The target is an ester cyclase from Acetobacteraceae.

Target sequence: MSPAEEANAAAIRAFYAELWEQGDLSRLPALMHEEVAFQGTFGQVMRGHDAFAAYVRSVRLAFSEYRCDVRDLLAQDDRVAARVGFSGRHEAGPFLDFPPTGRNLTWEGVGFFRLEAGRIRHLWVMGDMLGLLGQLKG

Starting nanobody (VHH), numbered sequentially rather than by an antibody scheme: QWQLVESGGGLVQAGGSLRLSCTASGFPVRLHVMGWYRQTAGNEREWVAFIDIFGRPVYADSVKGRFTISRDNAKNTVYLQMNSLKPEDTAVYYCATDNEEDVGGFSWGQGTPVTVSS

Modelled complex:
Amino acid sequence: MSPAEEANAAAIRAFYAELWEQGDLSRLPALMHEEVAFQGTFGQVMRGHDAFAAYVRSVRLAFSEYRCDVRDLLAQDDRVAARVGFSGRHEAGPFLDFPPTGRNLTWEGVGFFRLEAGRIRHLWVMGDMLGLLGQLKG
Amino acid sequence: QWQLVESGGGLVQAGGSLRLSCTASGFPVRLHVMGWYRQTAGNEREWVAFIDIFGRPVYADSVKGRFTISRDNAKNTVYLQMNSLKPEDTAVYYCATDNEEDVGGFSWGQGTPVTVSS
């Protein structure tokens, strides 16, 4: 990998560790472009720091003991693809149209990122919806 | 700095309807998970309905088909339309938000009492 590709890979690892696992939204401006566009599993395109912070907050609201772990990562040019494992106990807020279930959930997802000057400009993610729905239903 | 103000509670006969309102100040409801909880004397608060940042609602089984949560982002207000009310719906109803200032999930308003007479 080039030095730029290595820096992009490090930025995506920091994105998952700091914003998602640690919930440190103060790191958002250093990791994401002000006009970042992102698309979640349900296909809605959202833009900007406020929308992304709201999204992270909504997912983390649902879980105690939230964890995520980058399991595979490929960086090329201005793009990064990551496969990520997640876990947590669904205790509080809504998740995937379910009210709190009390269940321990584990799932995987993939993210496709484009970076500009070391910050995320575009993000597309897809999660293992079938596996998650099976766990939420019981 | 922020506030949630509930209104619309009162006394209603079984089978009747009420519409609860929750007006937020200090933050935009469009960027937060919003919801309604209720509490009877001597019991823990129970969730009733949520509306997520995409506007998608989720309901407790006890209220599905009777209650509807909605959001008006322009008025910064969340509603709970309660139809076909039953005496077991009697409770103090609390508006809730996923405000970042509080640890442990939701922050609450002061509540609005609802009494459903038989």

All structures here are computed, as is every verdict on whether a mutation helps or hurts binding; nothing is measured.

## Candidate 1: position 57

p.Pro57Thr, in CDR2, renders the nanobody more potent in predicted binding than the starting design. Neither proline nor threonine makes a lasting contact with the target, and elsewhere binder Glu100 loses its salt bridge to target Arg57, so the contacts don't explain the gain. Removing proline's ring may let the CDR2 backbone settle more comfortably. This candidate becomes the working design.

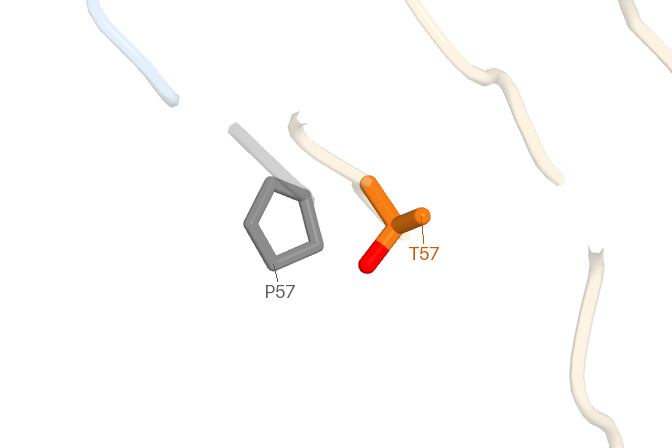
Close-up of p.Pro57Thr, with the old side chain gray and the new one orange; target residues, blue in the close-ups, are too distant to appear here. The close-ups each come from a single predicted structure, whose polar contacts are dashed; the text follows the consensus of the predictions, so the two can differ.

## Candidate 2: position 31

With p.Leu31Phe, in CDR1, the nanobody is expected to rank far below the working design. Leu31 rests against Asp50 and Ala54 on a target helix and makes a backbone hydrogen bond to target Arg57. With phenylalanine, no reliable bound arrangement emerges. A rigid ring plausibly fits this spot less well than leucine's smaller, branched side chain. Leucine stays.

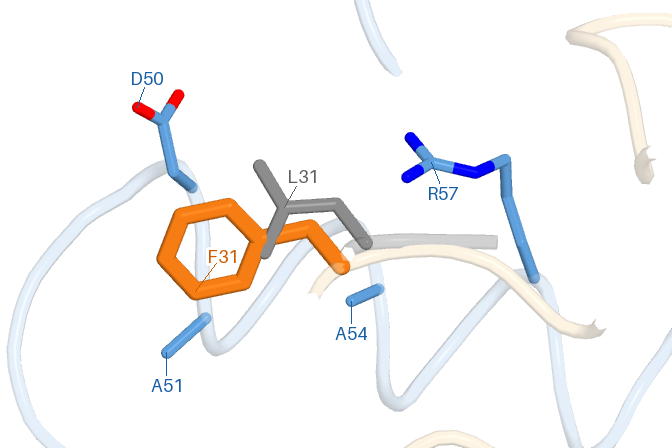
p.Leu31Phe beside target Asp50, Ala51, Ala54 and Arg57.

## Candidate 3: position 32

Following p.His32Tyr, also in CDR1, modelled binding is sharply reduced. His32 lies against target Arg57, while the tyrosine variant cannot be placed on the target with any certainty. The longer side chain might crowd that arginine, which several binder residues use, but there are no new contacts to check this against. Histidine is kept.

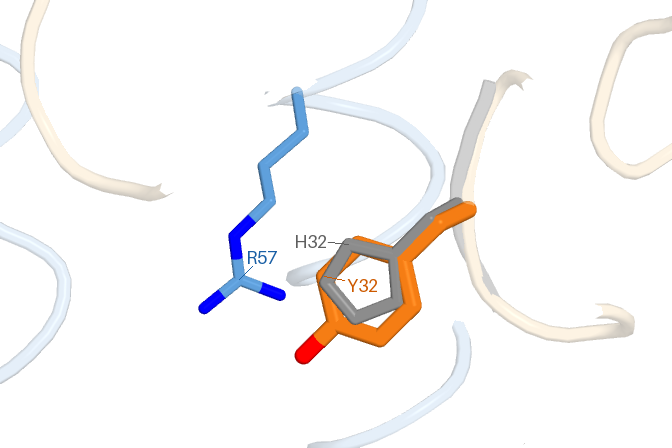
p.His32Tyr beside target Arg57.

## Candidate 4: position 31

Versus the working design, the p.Leu31Tyr variant is predicted to be the weaker binder. Tyrosine keeps leucine's contacts with target Asp50 and Ala54, preserves the backbone hydrogen bond to Arg57, and also reaches Ala51. Touching more of the helix need not mean fitting it better. Both aromatics lose here, suggesting a shape preference for leucine, though the contacts don't say why phenylalanine fares worse. The mutation is dropped.

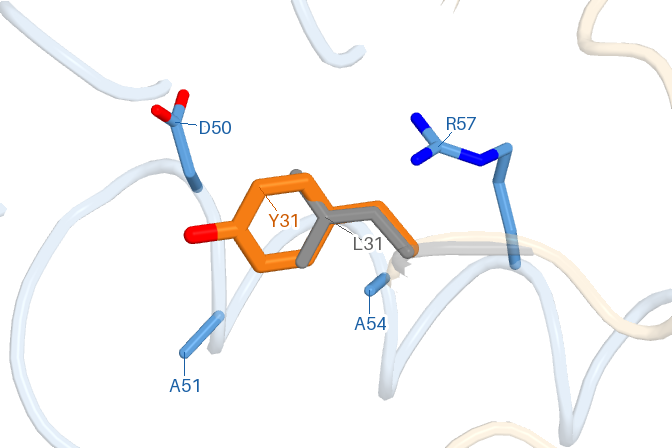
p.Leu31Tyr with target Asp50, Ala51, Ala54 and Arg57.

## Candidate 5: position 56

Here's what p.Arg56Ser does in CDR2: it raises predicted affinity. Arg56 leans on Asp97 in a target loop and forms a salt bridge with it, and serine replaces both interactions with a hydrogen bond to the same aspartate. Giving up a charge pair sounds costly, but arginine is long, flexible and well hydrated, so holding it in place has a price too. A short hydroxyl side chain may satisfy the aspartate more cheaply. Ser56 joins Thr57 in the working design.

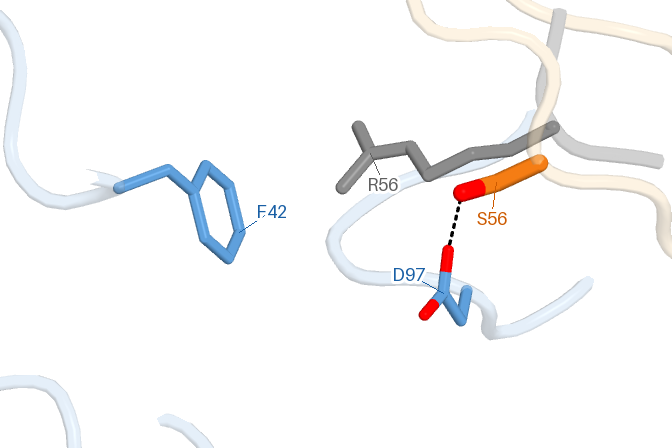
p.Arg56Ser near target Phe42 and Asp97.

## Candidate 6: position 52

p.Asp52Asn, applied to CDR2, yields what is computed to be a looser binder. Asp52 sits near target Asp97, so on paper the neutral amide should relieve a repulsion. However, Asn52 only grazes that aspartate, and binder Ser56 loses its hydrogen bond to it. One reading is that Asp52 helps hold the loop in a shape that presents the serine, which outweighs the charge penalty. Asp52 remains.

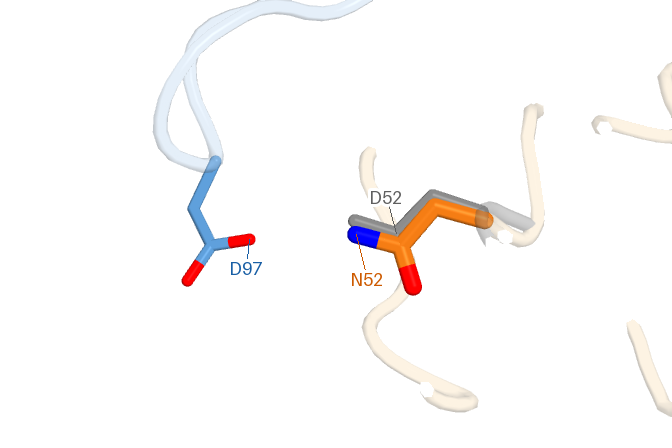
p.Asp52Asn next to target Asp97.

## Candidate 7: position 58

p.Val58Pro, in CDR2, is predicted to make the nanobody less potent at binding. Valine spans Asp97, Phe98 and Pro99 of the target loop, whereas proline touches only Pro99. Framework Trp47 also loses target Pro100, and although binder Asp52 is no longer close to target Asp97, that apparently does not compensate. Proline's constrained backbone probably disturbs how this whole face meets the loop. Valine is retained.

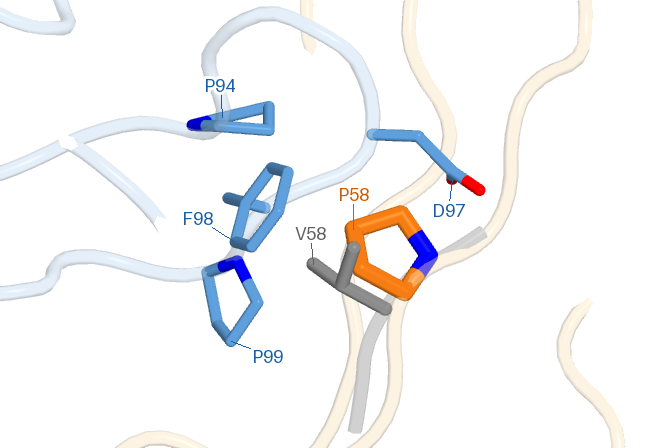
p.Val58Pro against target Pro94, Asp97, Phe98 and Pro99.

## Candidate 8: position 98

With p.Asp98Glu, in CDR3, the nanobody likely ranks below the working design in computed binding. Asp98 forms a salt bridge with target Arg57 and nestles against both that residue and Leu61. Glutamate keeps the arginine interactions but loses the leucine. Since the charge is the same, the extra methylene seems to spoil the close fit against the helix. Aspartate stays.

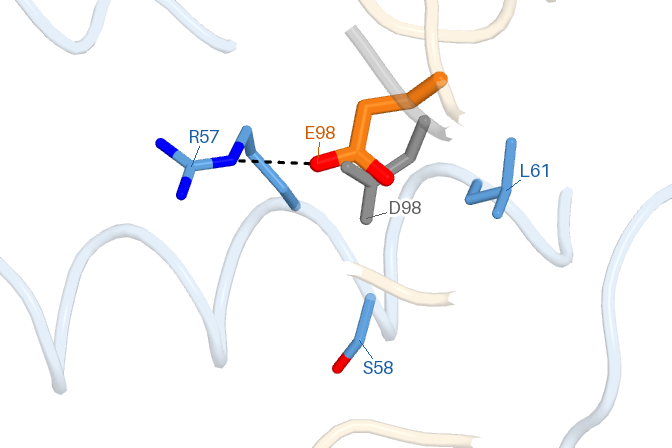
p.Asp98Glu facing target Arg57, Ser58 and Leu61.

## Candidate 9: position 99

Following p.Asn99Asp, in CDR3, predicted binding is enhanced. Asn99 merely brushes target Arg57, while Asp99 makes a backbone hydrogen bond to it. Elsewhere, binder Trp2 comes against that arginine and binder Val103 picks up target Gly23 and Leu25, though binder Leu31 loses its backbone hydrogen bond. No new salt bridge appears, so the benefit may come from a repositioned CDR3 more than from direct charge pairing. Asp99 is carried forward.

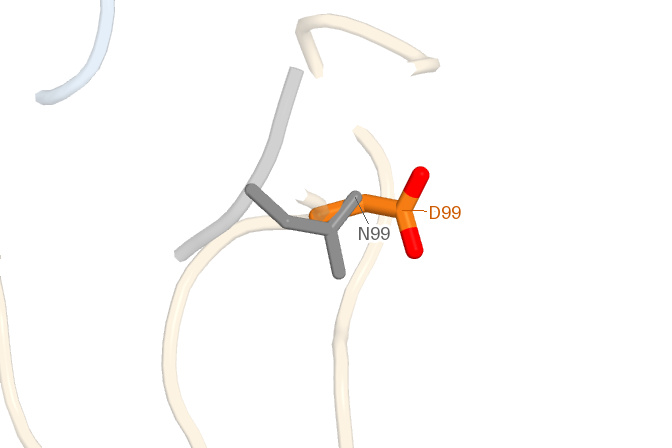
Close-up of p.Asn99Asp, with no target residue near enough to be drawn.

## Candidate 10: position 106

Versus the working design, the CDR3 variant p.Phe106Trp is modelled as the stronger binder. Phenylalanine touches target Leu61 and Ala92. Tryptophan stays on Leu61 and forms a hydrogen bond to the Ala92 backbone. Its indole offers both a hydrophobic face and an NH donor, which plausibly suits a site with a leucine beside a backbone carbonyl.

Contacts around target Arg57 also reshuffle: binder Leu31 regains its backbone hydrogen bond and Glu100 makes contact, while Trp2's contact and Asp99's hydrogen bond disappear. Trp106 enters the working design.

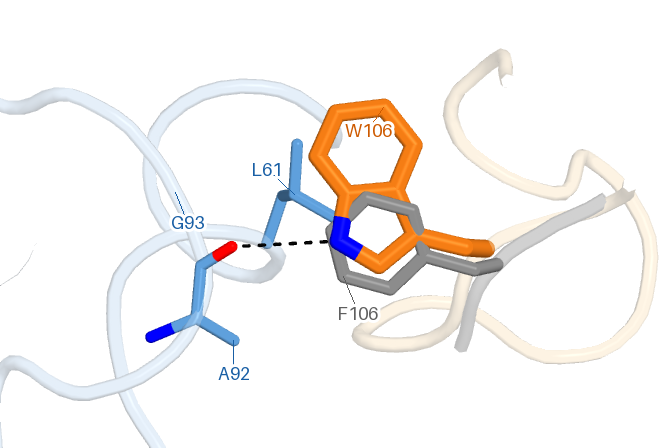
p.Phe106Trp with target Leu61, Ala92 and Gly93.

## Candidate 11: position 103

Here's what p.Val103Pro does in CDR3: it lowers computed affinity. Valine tucks among target Gly23, Leu25, Arg57 and Arg60, where the leucine and the arginines' aliphatic stems offer nonpolar surface. Proline only skims Arg60, Phe63 and Ser64, and binder Val58 loses target Phe98. The ring likely redirects the loop away from the patch that valine fills. The working design keeps valine.

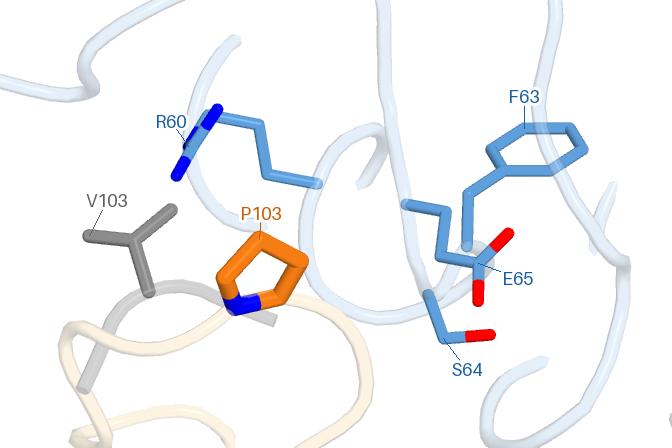
p.Val103Pro, with the old binder overlaid on the new pose, near target Arg60, Phe63, Ser64 and Glu65.

## Candidate 12: position 53

p.Ile53Trp, applied to CDR2, is expected to yield a looser binder. Isoleucine sits on target Ala54 and Tyr55, and tryptophan adds Met46 and Ala51. Binder His32 also gains contact with target Arg57, and binder Tyr37 hydrogen-bonds to the target Ala92 backbone, while binder Val58 loses target Phe98. These mostly added contacts don't readily explain the decline, though accommodating the bulky ring may strain the overall fit. Isoleucine stays.

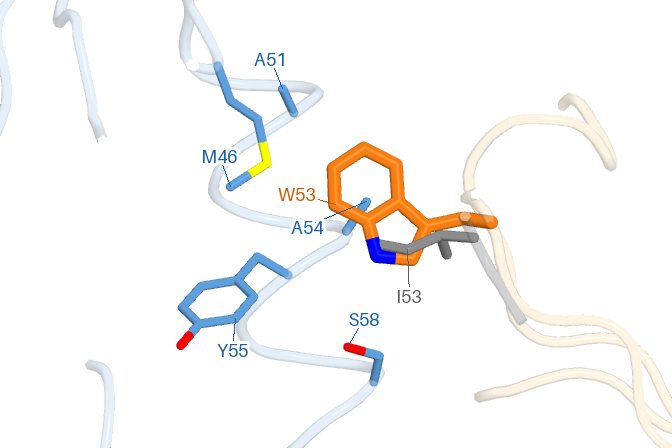
p.Ile53Trp among target Met46, Ala51, Ala54, Tyr55 and Ser58.

## Candidate 13: position 33

p.Val33Phe, in CDR1, renders the nanobody far less potent in modelled binding. Valine touches Ser58 and Leu61 on the target helix as well as Pro94 on the loop, bridging the two surfaces. The phenylalanine variant gives no trustworthy complex. Most likely this junction has too little room for a ring, and the mutation is left out.

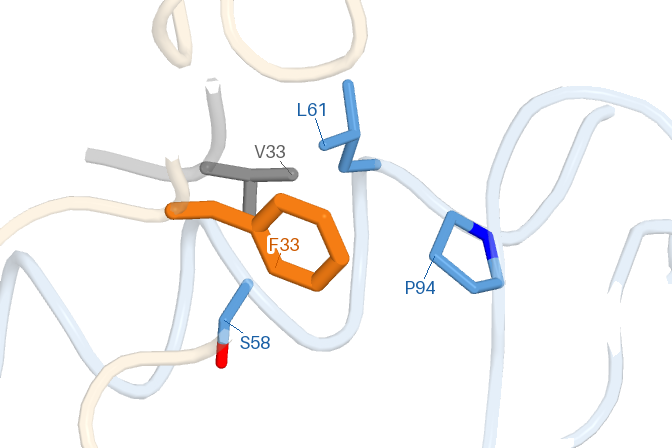
p.Val33Phe beside target Ser58, Leu61 and Pro94.

## Candidate 14: position 98

With p.Asp98Ile, the nanobody is predicted to rank far below the working design. Aspartate pairs with target Arg57 while touching Leu61, and with isoleucine the binding geometry becomes uncertain. A hydrophobic residue might look suitable beside the leucine, but it cannot offer the arginine a countercharge, which probably contributes to the loss. Asp98 is kept.

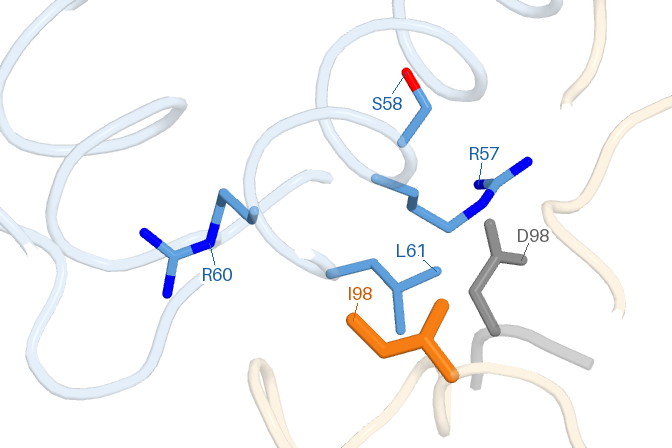
p.Asp98Ile with target Arg57, Ser58, Arg60 and Leu61.

## Candidate 15: position 31

Following p.Leu31Tyr, now in a working design that also carries Ser56, Asp99 and Trp106, computed binding is again reduced. Tyrosine once more adds target Ala51 to leucine's contacts. This time binder His32 also meets target Arg57, and binder Tyr37 hydrogen-bonds to the target Ala92 backbone. The contacts don't reveal the cost, but the same result in two backgrounds suggests a local preference for leucine, which stays.

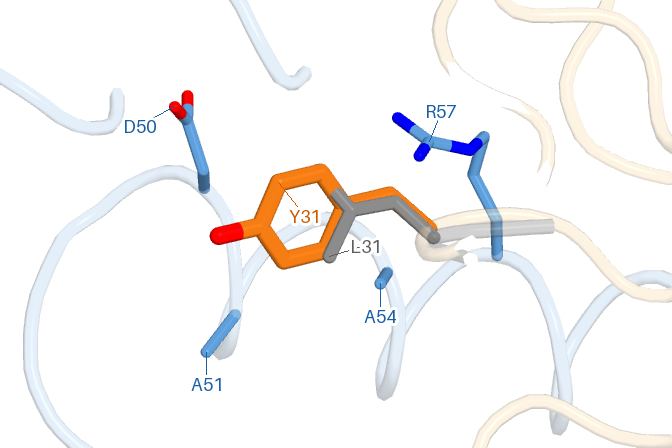
p.Leu31Tyr alongside target Asp50, Ala51, Ala54 and Arg57.

## Candidate 16: position 103

Versus the working design, the p.Val103Gln variant is expected to be the weaker binder. Glutamine keeps target Arg60 but leaves Gly23, Leu25 and Arg57, instead touching Tyr66 and hydrogen-bonding to the backbone of Glu65 and Tyr66. Binder Gly104 adds backbone-to-backbone hydrogen bonds with target Arg60 and Phe63, and binder His32 contacts target Arg57.

New hydrogen bonds largely replace ones to water, so they may not repay the lost nonpolar packing. Both glutamine and proline leave valine's patch, and neither is carried forward.

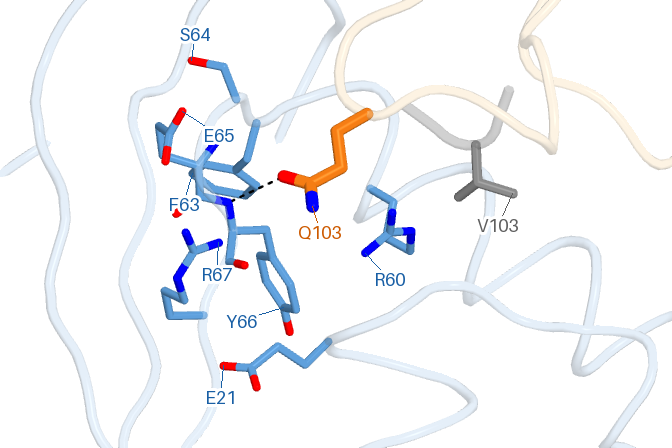
p.Val103Gln, with the old binder overlaid on the new pose, near target residues including Arg60, Phe63, Glu65 and Tyr66.

## Candidate 17: position 98

Here's what p.Asp98Pro does: it greatly lowers predicted affinity. No dependable bound structure is found to compare with aspartate's hold on target Arg57 and Leu61. Proline removes the charge and also restricts the backbone. Since glutamate costs less than either isoleucine or proline, negative charge seems to matter most here, with length second. Aspartate remains.

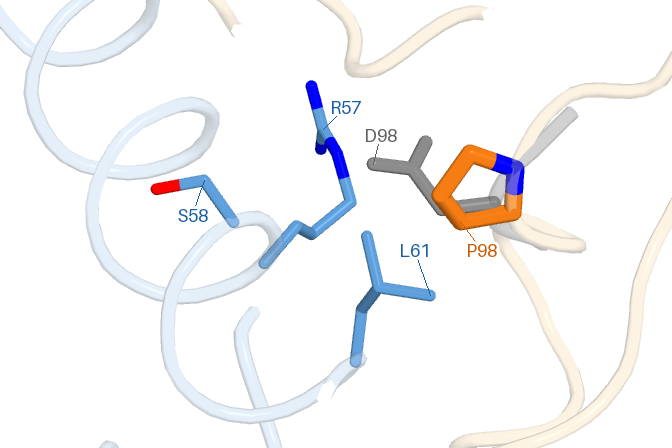
p.Asp98Pro facing target Arg57, Ser58 and Leu61.

## The resulting design

The best of the series is candidate 10, which carries p.Arg56Ser, p.Pro57Thr, p.Asn99Asp and p.Phe106Trp. It is predicted to bind far better than the starting nanobody, and its interface is modelled with confidence.

Final sequence: QWQLVESGGGLVQAGGSLRLSCTASGFPVRLHVMGWYRQTAGNEREWVAFIDIFGSTVYADSVKGRFTISRDNAKNTVYLQMNSLKPEDTAVYYCATDDEEDVGGWSWGQGTPVTVSS

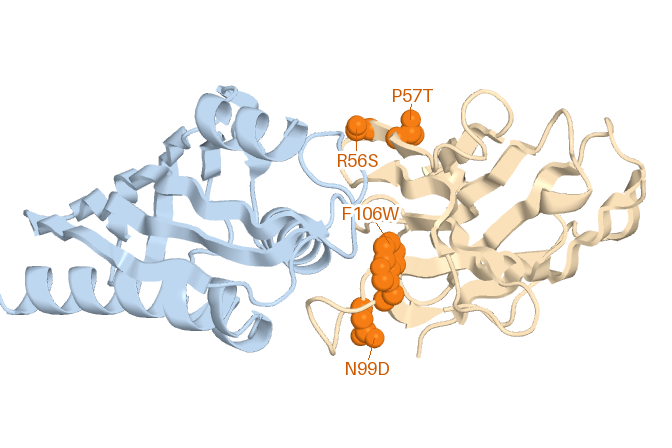
The whole final complex, with the target pale blue, the binder pale orange and the side chains that differ from the start as orange spheres.

## What this target wants

The predictions favor a binder that grips both the target's helical face from Asp50 to Leu61 and its loop from Ala92 to Pro100. On the helix, binder Asp98 supplies a short acidic partner for target Arg57, while binder Leu31, Val33, Ile53 and Val103 supply compact aliphatic packing. Binder Trp106 links helix and loop with an aromatic face and a hydrogen bond donor.

Along the loop, the predictions favor binder Val58 for packing, a small donor at Ser56, and keeping Asp52 despite the nearby like charge. Binder Thr57 and Asp99 are preferred too, perhaps for loop shape, since neither has a steady contact in the final complex. Binder Trp47, Phe50, Phe54 and Glu100 also line the interface, but their preferences are untested.

What the predictions disfavor is aromatic bulk at binder positions 31, 33 and 53, tyrosine at 32, proline at 58, 98 or 103, glutamine at 103, and a longer or uncharged residue at 98. Added contacts alone are a poor guide, as several candidates touch more of this target and are still predicted to bind it less well.